Side-chain recognition between a minibinder and a tail fiber assembly protein

The target was a tail fiber assembly protein. Its site was mostly helical, with contributions from strand and loop residues.

Target sequence: MISNKKYADLAAKANAENKVIYKHKNGEYELVDQLTYQTCSYVNSEWIEDATKKAAYQQKIINMNKLTLSNLLDEANNKISILQDAIDLDMQADNEEERIKEWKRYRILLTRIDIKNTNIKFPPKPN

Starting binder, 72 residues: MIYEKELSKNFIKGVKKQLKYYQKHSPKPEFVKMFKQAIEKAERKLKEVKPQDAHALLIRLVFFFEFLSEQL

Co-folded model of the target and the binder:
């Protein structure tokens, strides 16, 4: 069996490399890429893609993308609504007509995001 | 912006609860040390990350700590 010190050293390496520690049935340890761990099964001494695990992994990412996107859209809608109210009531502060255009552009960019993308780069928020 | 900060706070709070549980129920102090170091690294990364990259970073951290929790 592995000593506590050897396990700690292995865990530090795994953390530094963003890998997981997999313990095989024979007691040996392997550092495995996060993607491999989440999408593959260990069969006949090989990591084989597992369609069920891959689908579950992708669905978890999609769910997190949906949640973030929904909240960003809500924020944009609220900002636009407040800026429009100020303009409608002649209560605008400095540059509010430019700001509403920037938030509307941002909202359009959000609606074009593909939630199935596993590495979304969200557009920067306006001021 | 506010949403990403709140989600990050809730995530860190959750993994800290897991650490407290492990500290009470595990005889392996070296794992506790590693877990604590991973939390400190994650907090630093989340604090320093650019807003446009925060979502991707949080996804990676969620899966990484999900793995660490399975080691308890």
């Amino acid at each position: 069996m592995i000593s506590n010190k050897k396990y700690a050293d292995l865990a530090a390496k795994a953390n530094a490399e963003n890998k997981v520690i997999y313990k095989h049935k024979n007691g040996e340890y392997e550092l495995v890429d996060q993607l491999t761990y989440q999408t593959c099964s260990y069969v006949n001494s090989e990591w084989i893609e597992d369609a069920t695990k891959k689908a579950a992994y992708q669905q978890k990412i999609i769910n997190m993308n949906k949640l973030t996107l929904s909240n960003l859209l809500d924020e944009a809608n609220n900002k636009i609504s407040i800026l429009q109210d100020a303009i409608d009531l002649d209560m605008q502060a400095d540059n509010e007509e430019e700001r509403i255009k920037e938030w509307k552009r941002y909202r359009i960019l959000l609606t074009r995001i593909d939630i199935k993308n596993t590495n979304i780069k969200f557009p920067p928020k306006p001021n | 912006m506010i949403y990403e900060k709140e989600l990050s706070k809730n995530f860190i709070k959750g993994v800290k609860k897991q650490l407290k549980y492990y500290q009470k129920h595990s005889p392996k102090p070296e794992f506790v040390k590693m877990f604590k170091q991973a939390i400190e690294k994650a907090e630093r990364k989340l604090k320093e990350v650019k807003p446009q990259d925060a979502h991707a970073l949080l996804i990676r951290l969620v899966f990484f700590f999900e793995f660490l929790s399975e080691q308890l």

The binder's second helix lay against target Tyr7, Ala8 and Ala11, while its third met a surface that included Val20, Tyr37, Ile61 and Thr68. All structures and outcomes described here were computed, and none was tested experimentally. Each swap changed a binder residue in the reference, the best design up to that point.

Trial 1. Met34→Val was predicted to be neutral and was not kept. Methionine had rested on target Ala11, and valine touched both Ala8 and Ala11. These small methyl groups apparently accepted either nonpolar partner.

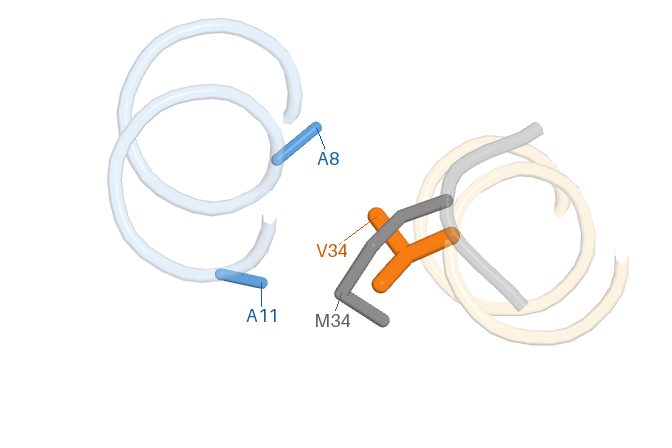
Met34→Val beside target Ala8 and Ala11, with the old side chain gray, the new one orange and target residues blue. Each close-up shows one of several predicted models, with close polar atoms joined by dashes; the text follows the consensus of the predictions, so the two can differ.

Trial 2. Phe31→Leu raised predicted affinity and gave a new reference. The ring had lain against target Tyr7, whereas leucine found no consistent partner; elsewhere, binder Leu7 gained a contact with target Leu67. The smaller side chain may have let the helices settle more favorably.

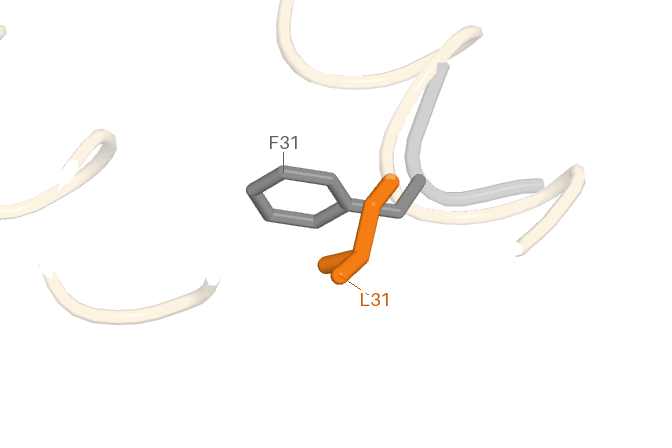
Phe31→Leu, with the old binder laid onto the new pose and no target residue near enough to draw.

Trial 3. Leu7→Gln made no appreciable difference, and leucine stayed. Glutamine preserved the contact with target Leu67 and added a hydrogen bond to Thr68. That bond may only have repaid the cost of removing water from the amide.

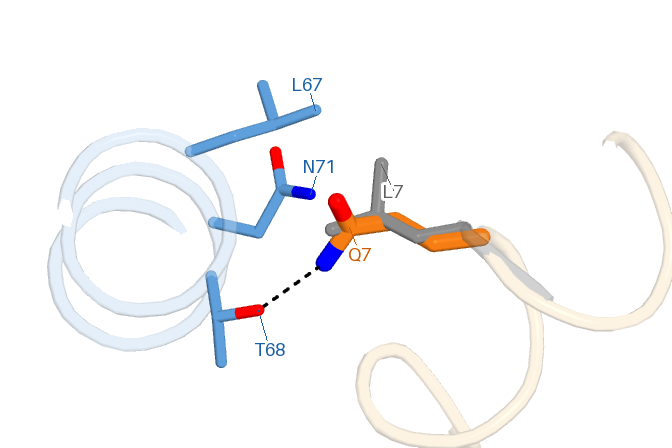
Leu7→Gln with target Leu67, Thr68 and Asn71.

Trial 4. With Phe63→Tyr, predicted affinity fell sharply. Phenylalanine, on the third helix, had sat among target Gln34, Gln38, Tyr57, Lys60, Ile61 and Met64, with a backbone hydrogen bond to Gln34. The variant could not be placed reliably, suggesting that this pocket lacked the room or the polar partner for an added hydroxyl.

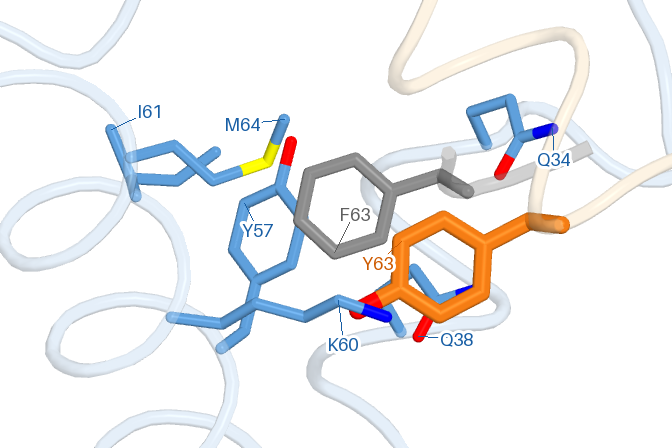
Phe63→Tyr among target Gln34, Gln38, Tyr57, Lys60, Ile61 and Met64.

Trial 5. His55→Gln produced a far poorer predicted binder. Histidine, early in the third helix, had hydrogen-bonded to target Asn65 and Thr68 while lying against Met64 and Phe122. Glutamine can also form hydrogen bonds, so its reach or flexibility may have been at fault, but no dependable complex emerged to show this.

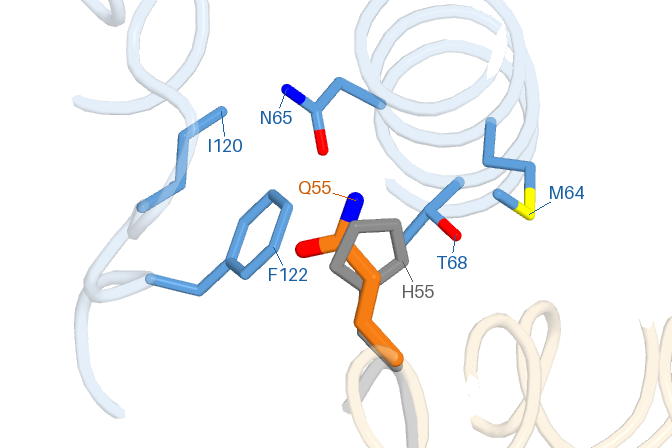
His55→Gln laid onto the earlier pose, near target Met64, Asn65, Thr68 and Phe122.

Trial 6. Tyr3→Ala + Glu4→Ala was expected to hurt and was dropped. In the binder's opening loop, position 3 kept its contact with target Asn71 but lost Glu75 and a hydrogen bond to Asn78. Position 4 escaped the like charge of target Glu75 but gave up a salt bridge to Lys125, and only grazed Thr68. Binder Lys41 also lost its bond to the target Asn15 backbone, although binder Leu31 reached target Tyr7. The lost polar contacts probably outweighed the gains, but neither swap could be singled out.

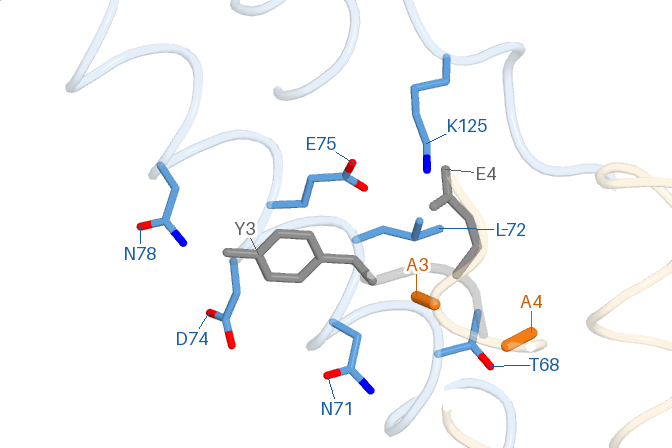
Tyr3→Ala + Glu4→Ala near target Thr68, Asn71, Glu75, Asn78 and Lys125.

Trial 7. The modelled interface deteriorated severely with Lys41→Tyr + Phe63→Ile. Lysine had bonded to the backbone of target Asn15, and phenylalanine had filled the pocket by Tyr57 and Ile61; the variant had no trustworthy placement. Branched isoleucine may be a poor substitute for a flat ring, though the two effects were not separated.

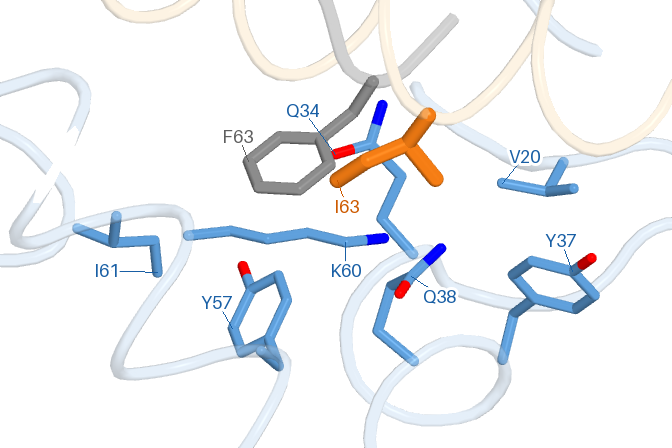
Phe63→Ile with target residues including Gln34, Gln38, Tyr57 and Ile61.

Trial 8. Predicted affinity rose greatly with Phe67→Trp, and this variant became the reference. Tryptophan, late in the third helix, retained the contacts with target Val20, Ile21 and Tyr37, reached Ala11, and hydrogen-bonded to the Ile21 backbone. Indole offers both a broader face and an NH donor, which plausibly explained the gain. Binder Leu7 also met target Thr68, and binder Glu30 met target Asn4 and Lys5. The cost was the hydrogen bonds from binder Lys41 and Glu70 to target Asn15 and Tyr37, respectively.

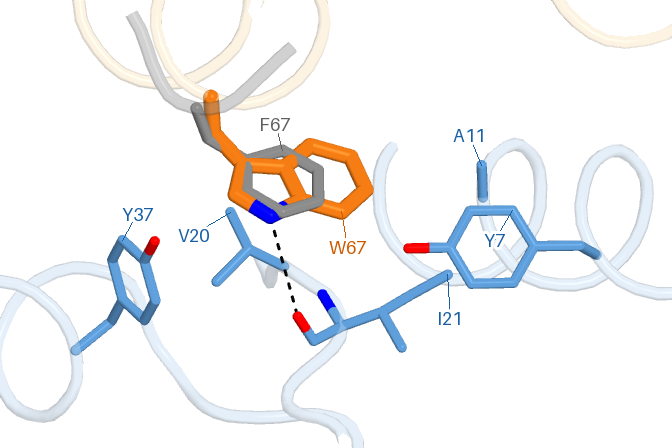
Phe67→Trp with target Tyr7, Ala11, Val20, Ile21 and Tyr37.

Trial 9. Glu30→Tyr was predicted to be deleterious. On the second helix, tyrosine kept target Asn4 but lost Lys5, whose positive charge may favor an acidic neighbor. Nearby packing shifted too: binder Leu31 left target Ala8, and binder Met34 exchanged target Ala12 for Tyr7 and Ala8. A restored bond from binder Glu70 to target Tyr37 did not compensate.

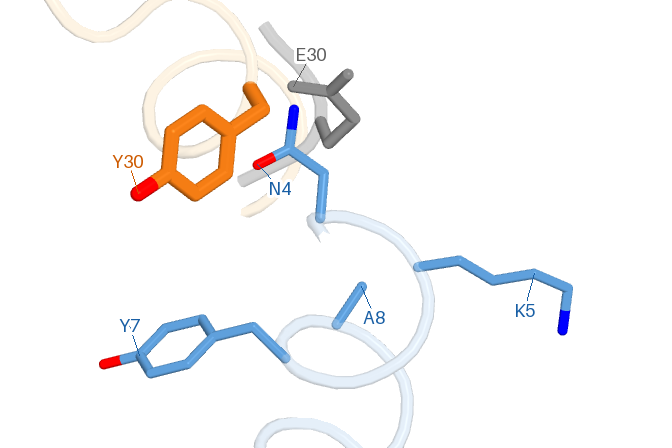
Glu30→Tyr beside target Asn4, Lys5, Tyr7 and Ala8.

Trial 10. His55→Asn left predicted affinity about level, so histidine remained. Asparagine lost target Met64 but kept Phe122 and the hydrogen bonds to Asn65 and Thr68. Set beside glutamine, this suggested that the placement of polar atoms mattered more than the ring, with the shorter amide the closer mimic of histidine.

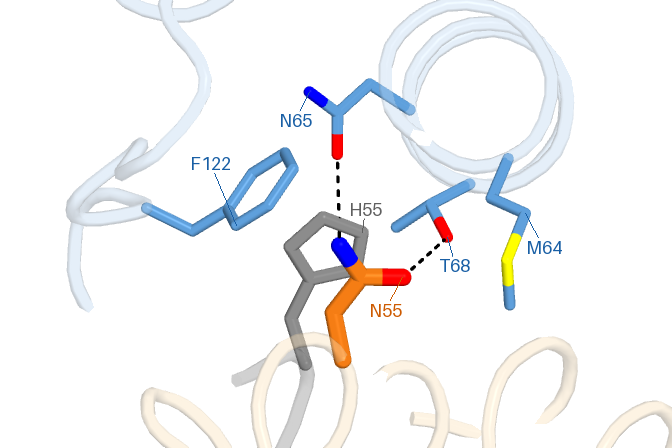
His55→Asn with target Met64, Asn65, Thr68 and Phe122.

Trial 11. Phe63→Asn was expected to hurt badly. The ring's contacts, including target Tyr57, Ile61 and Met64, gave way to an uncertain binding arrangement. A small polar amide would probably leave this pocket underfilled.

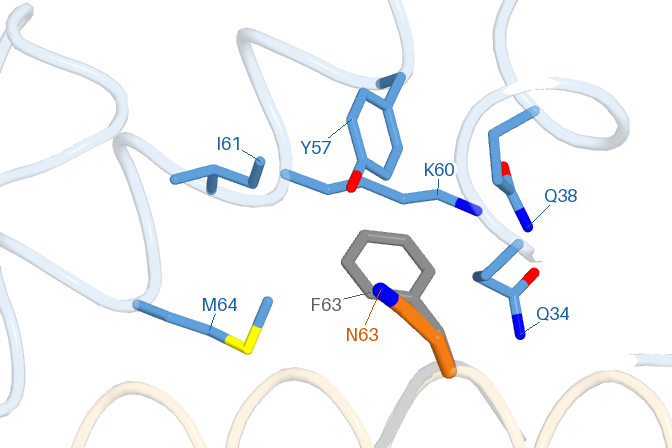
Phe63→Asn laid onto the earlier pose, among target Gln34, Tyr57, Ile61 and Met64.

Trial 12. Tyr3→Phe was neutral in the prediction and was not carried forward. Tyrosine had no persistent target contact in this reference, and phenylalanine merely brushed target Lys125. The hydroxyl therefore seemed dispensable.

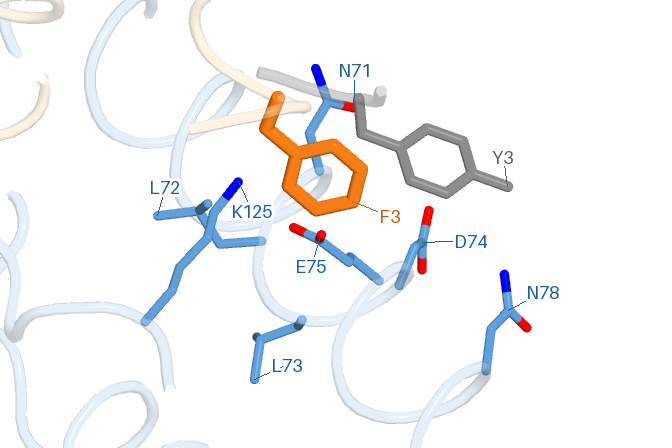
Tyr3→Phe near target Asn71, Glu75, Asn78 and Lys125.

Trial 13. The Glu30→Ile variant was a poorer predicted binder. Isoleucine touched target Asn4 and Ala8 but lost Lys5, while binder Leu31 parted from target Tyr7 and Ala8. Binder Met34 traded target Ala12 for Tyr7, and binder Glu70 again bonded to target Tyr37. As with tyrosine, removing the charge and disturbing neighboring packing were both possible causes.

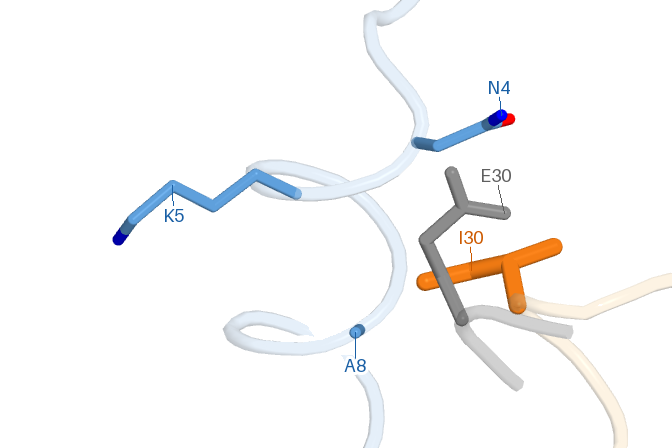
Glu30→Ile beside target Asn4, Lys5 and Ala8.

Trial 14. Phe63→Lys lowered predicted affinity steeply. No credible complex replaced the one in which the ring had been enclosed. Lysine would bring a positive charge close to target Lys60 and against nonpolar Ile61 and Met64, probably an unfavorable setting on both counts.

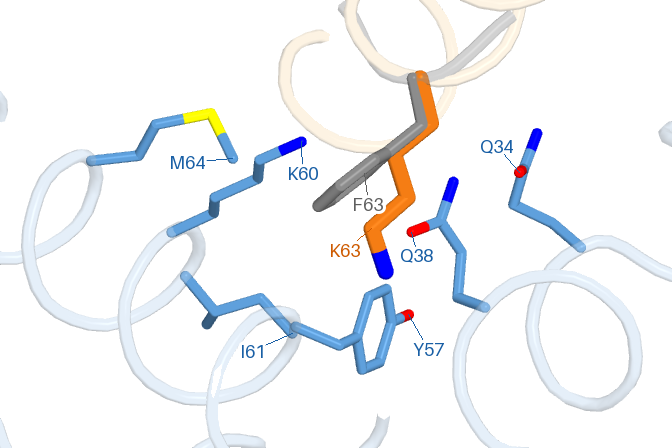
Phe63→Lys laid onto the earlier pose, among target Tyr57, Lys60, Ile61 and Met64.

Trial 15. Leu31→Val + Phe63→Ser was predicted to be strongly deleterious. Leucine had covered target Tyr7 and Ala8, and phenylalanine had occupied its pocket; the variant's position on the target was unresolved. Loss of the ring was the likelier cause, given the single swaps at that position, but valine may have contributed.

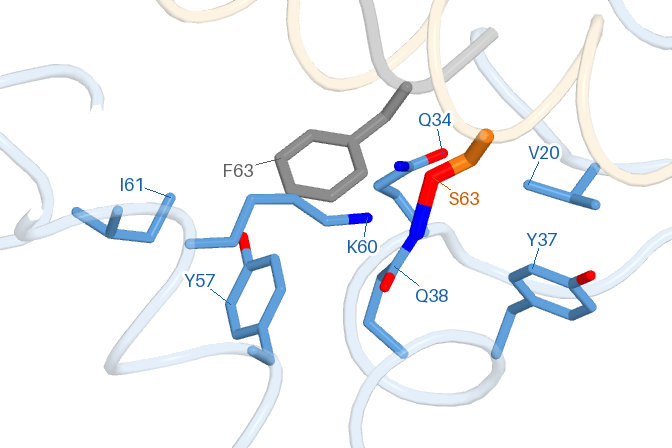
Phe63→Ser with target residues including Gln34, Gln38, Tyr57 and Ile61.

Trial 16. With Glu6→Arg + Met34→Val the modelled interface improved, and both swaps entered the reference. Valine added target Ala8 to methionine's contacts with Ala11 and Ala12, while neither residue at position 6, on the first helix, engaged the target steadily. Binder Lys41 gained hydrogen bonds to target Asn18 and the Asn15 backbone, as binder Arg60 released target Asn18 and binder Glu30 left target Asn4. Valine alone had been neutral in the starting design, so the gain could have come from arginine, from the pair, or from valine in its changed surroundings.

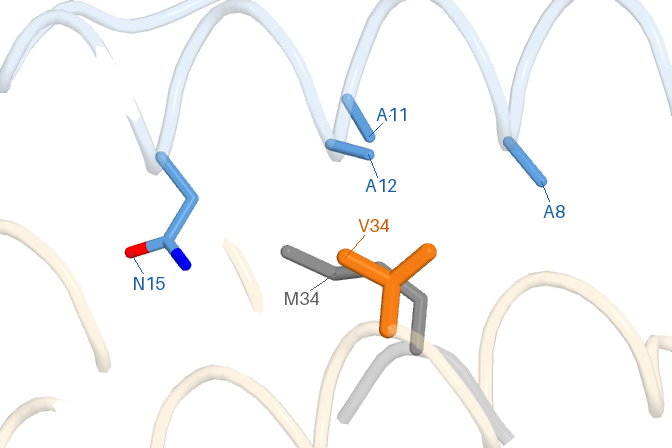
Met34→Val with target Ala8, Ala11, Ala12 and Asn15.

Trial 17. Ser8→Val was expected neither to help nor to hurt, and serine stayed. Neither side chain made lasting contact with the target. Elsewhere, binder Tyr3 bonded to target Asn78, binder His55 pressed against target Asn65, and binder Glu4 approached the like charge of target Glu75, with no evident net effect.

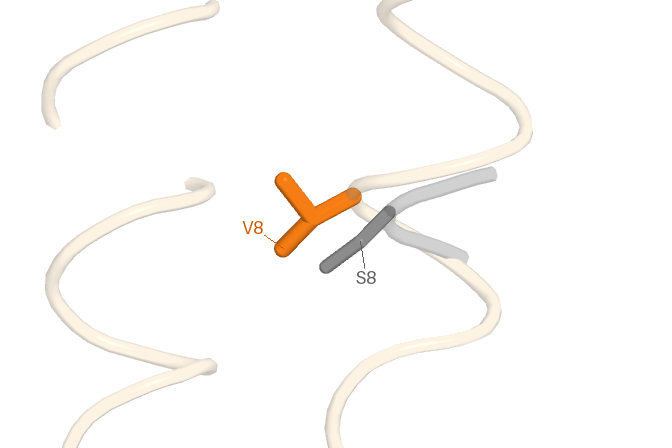
Ser8→Val, with no target residue near enough to draw.

The best design was that of trial 16. It carried Glu6→Arg + Phe31→Leu + Met34→Val + Phe67→Trp and was a far better predicted binder than the start, with a confidently modelled interface.

Final sequence: MIYEKRLSKNFIKGVKKQLKYYQKHSPKPELVKVFKQAIEKAERKLKEVKPQDAHALLIRLVFFFEWLSEQL

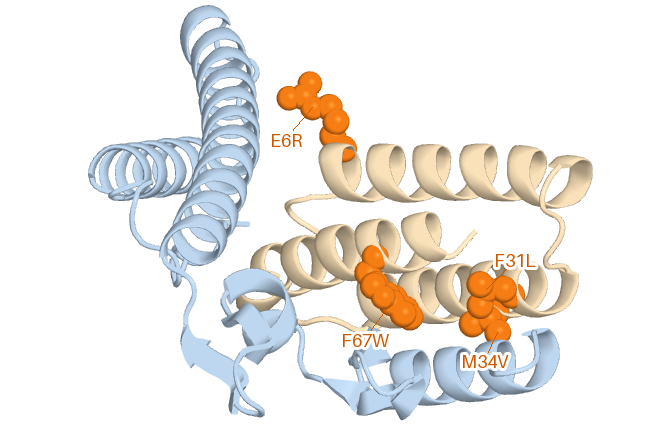
The final complex, with the target pale blue, the binder pale orange and side chains that differ from the start as orange spheres.

The predictions favored a binder anchored by its third helix. Position 63 called for phenylalanine in the pocket around target Tyr57 and Ile61. Position 67 did best with tryptophan, which covered target Val20 and Tyr37 and bonded to the Ile21 backbone. Position 55 suited a compact hydrogen-bonding residue, histidine or asparagine, facing target Asn65 and Thr68.

On the second helix, the predictions preferred Glu30 beside target Lys5 and leucine over phenylalanine at position 31, and accepted valine or methionine at position 34 against the target's alanines. They argued against every tested replacement of binder Phe63, even tyrosine, and against glutamine at 55, tyrosine or isoleucine at 30, and trimming Tyr3 and Glu4 together to alanine.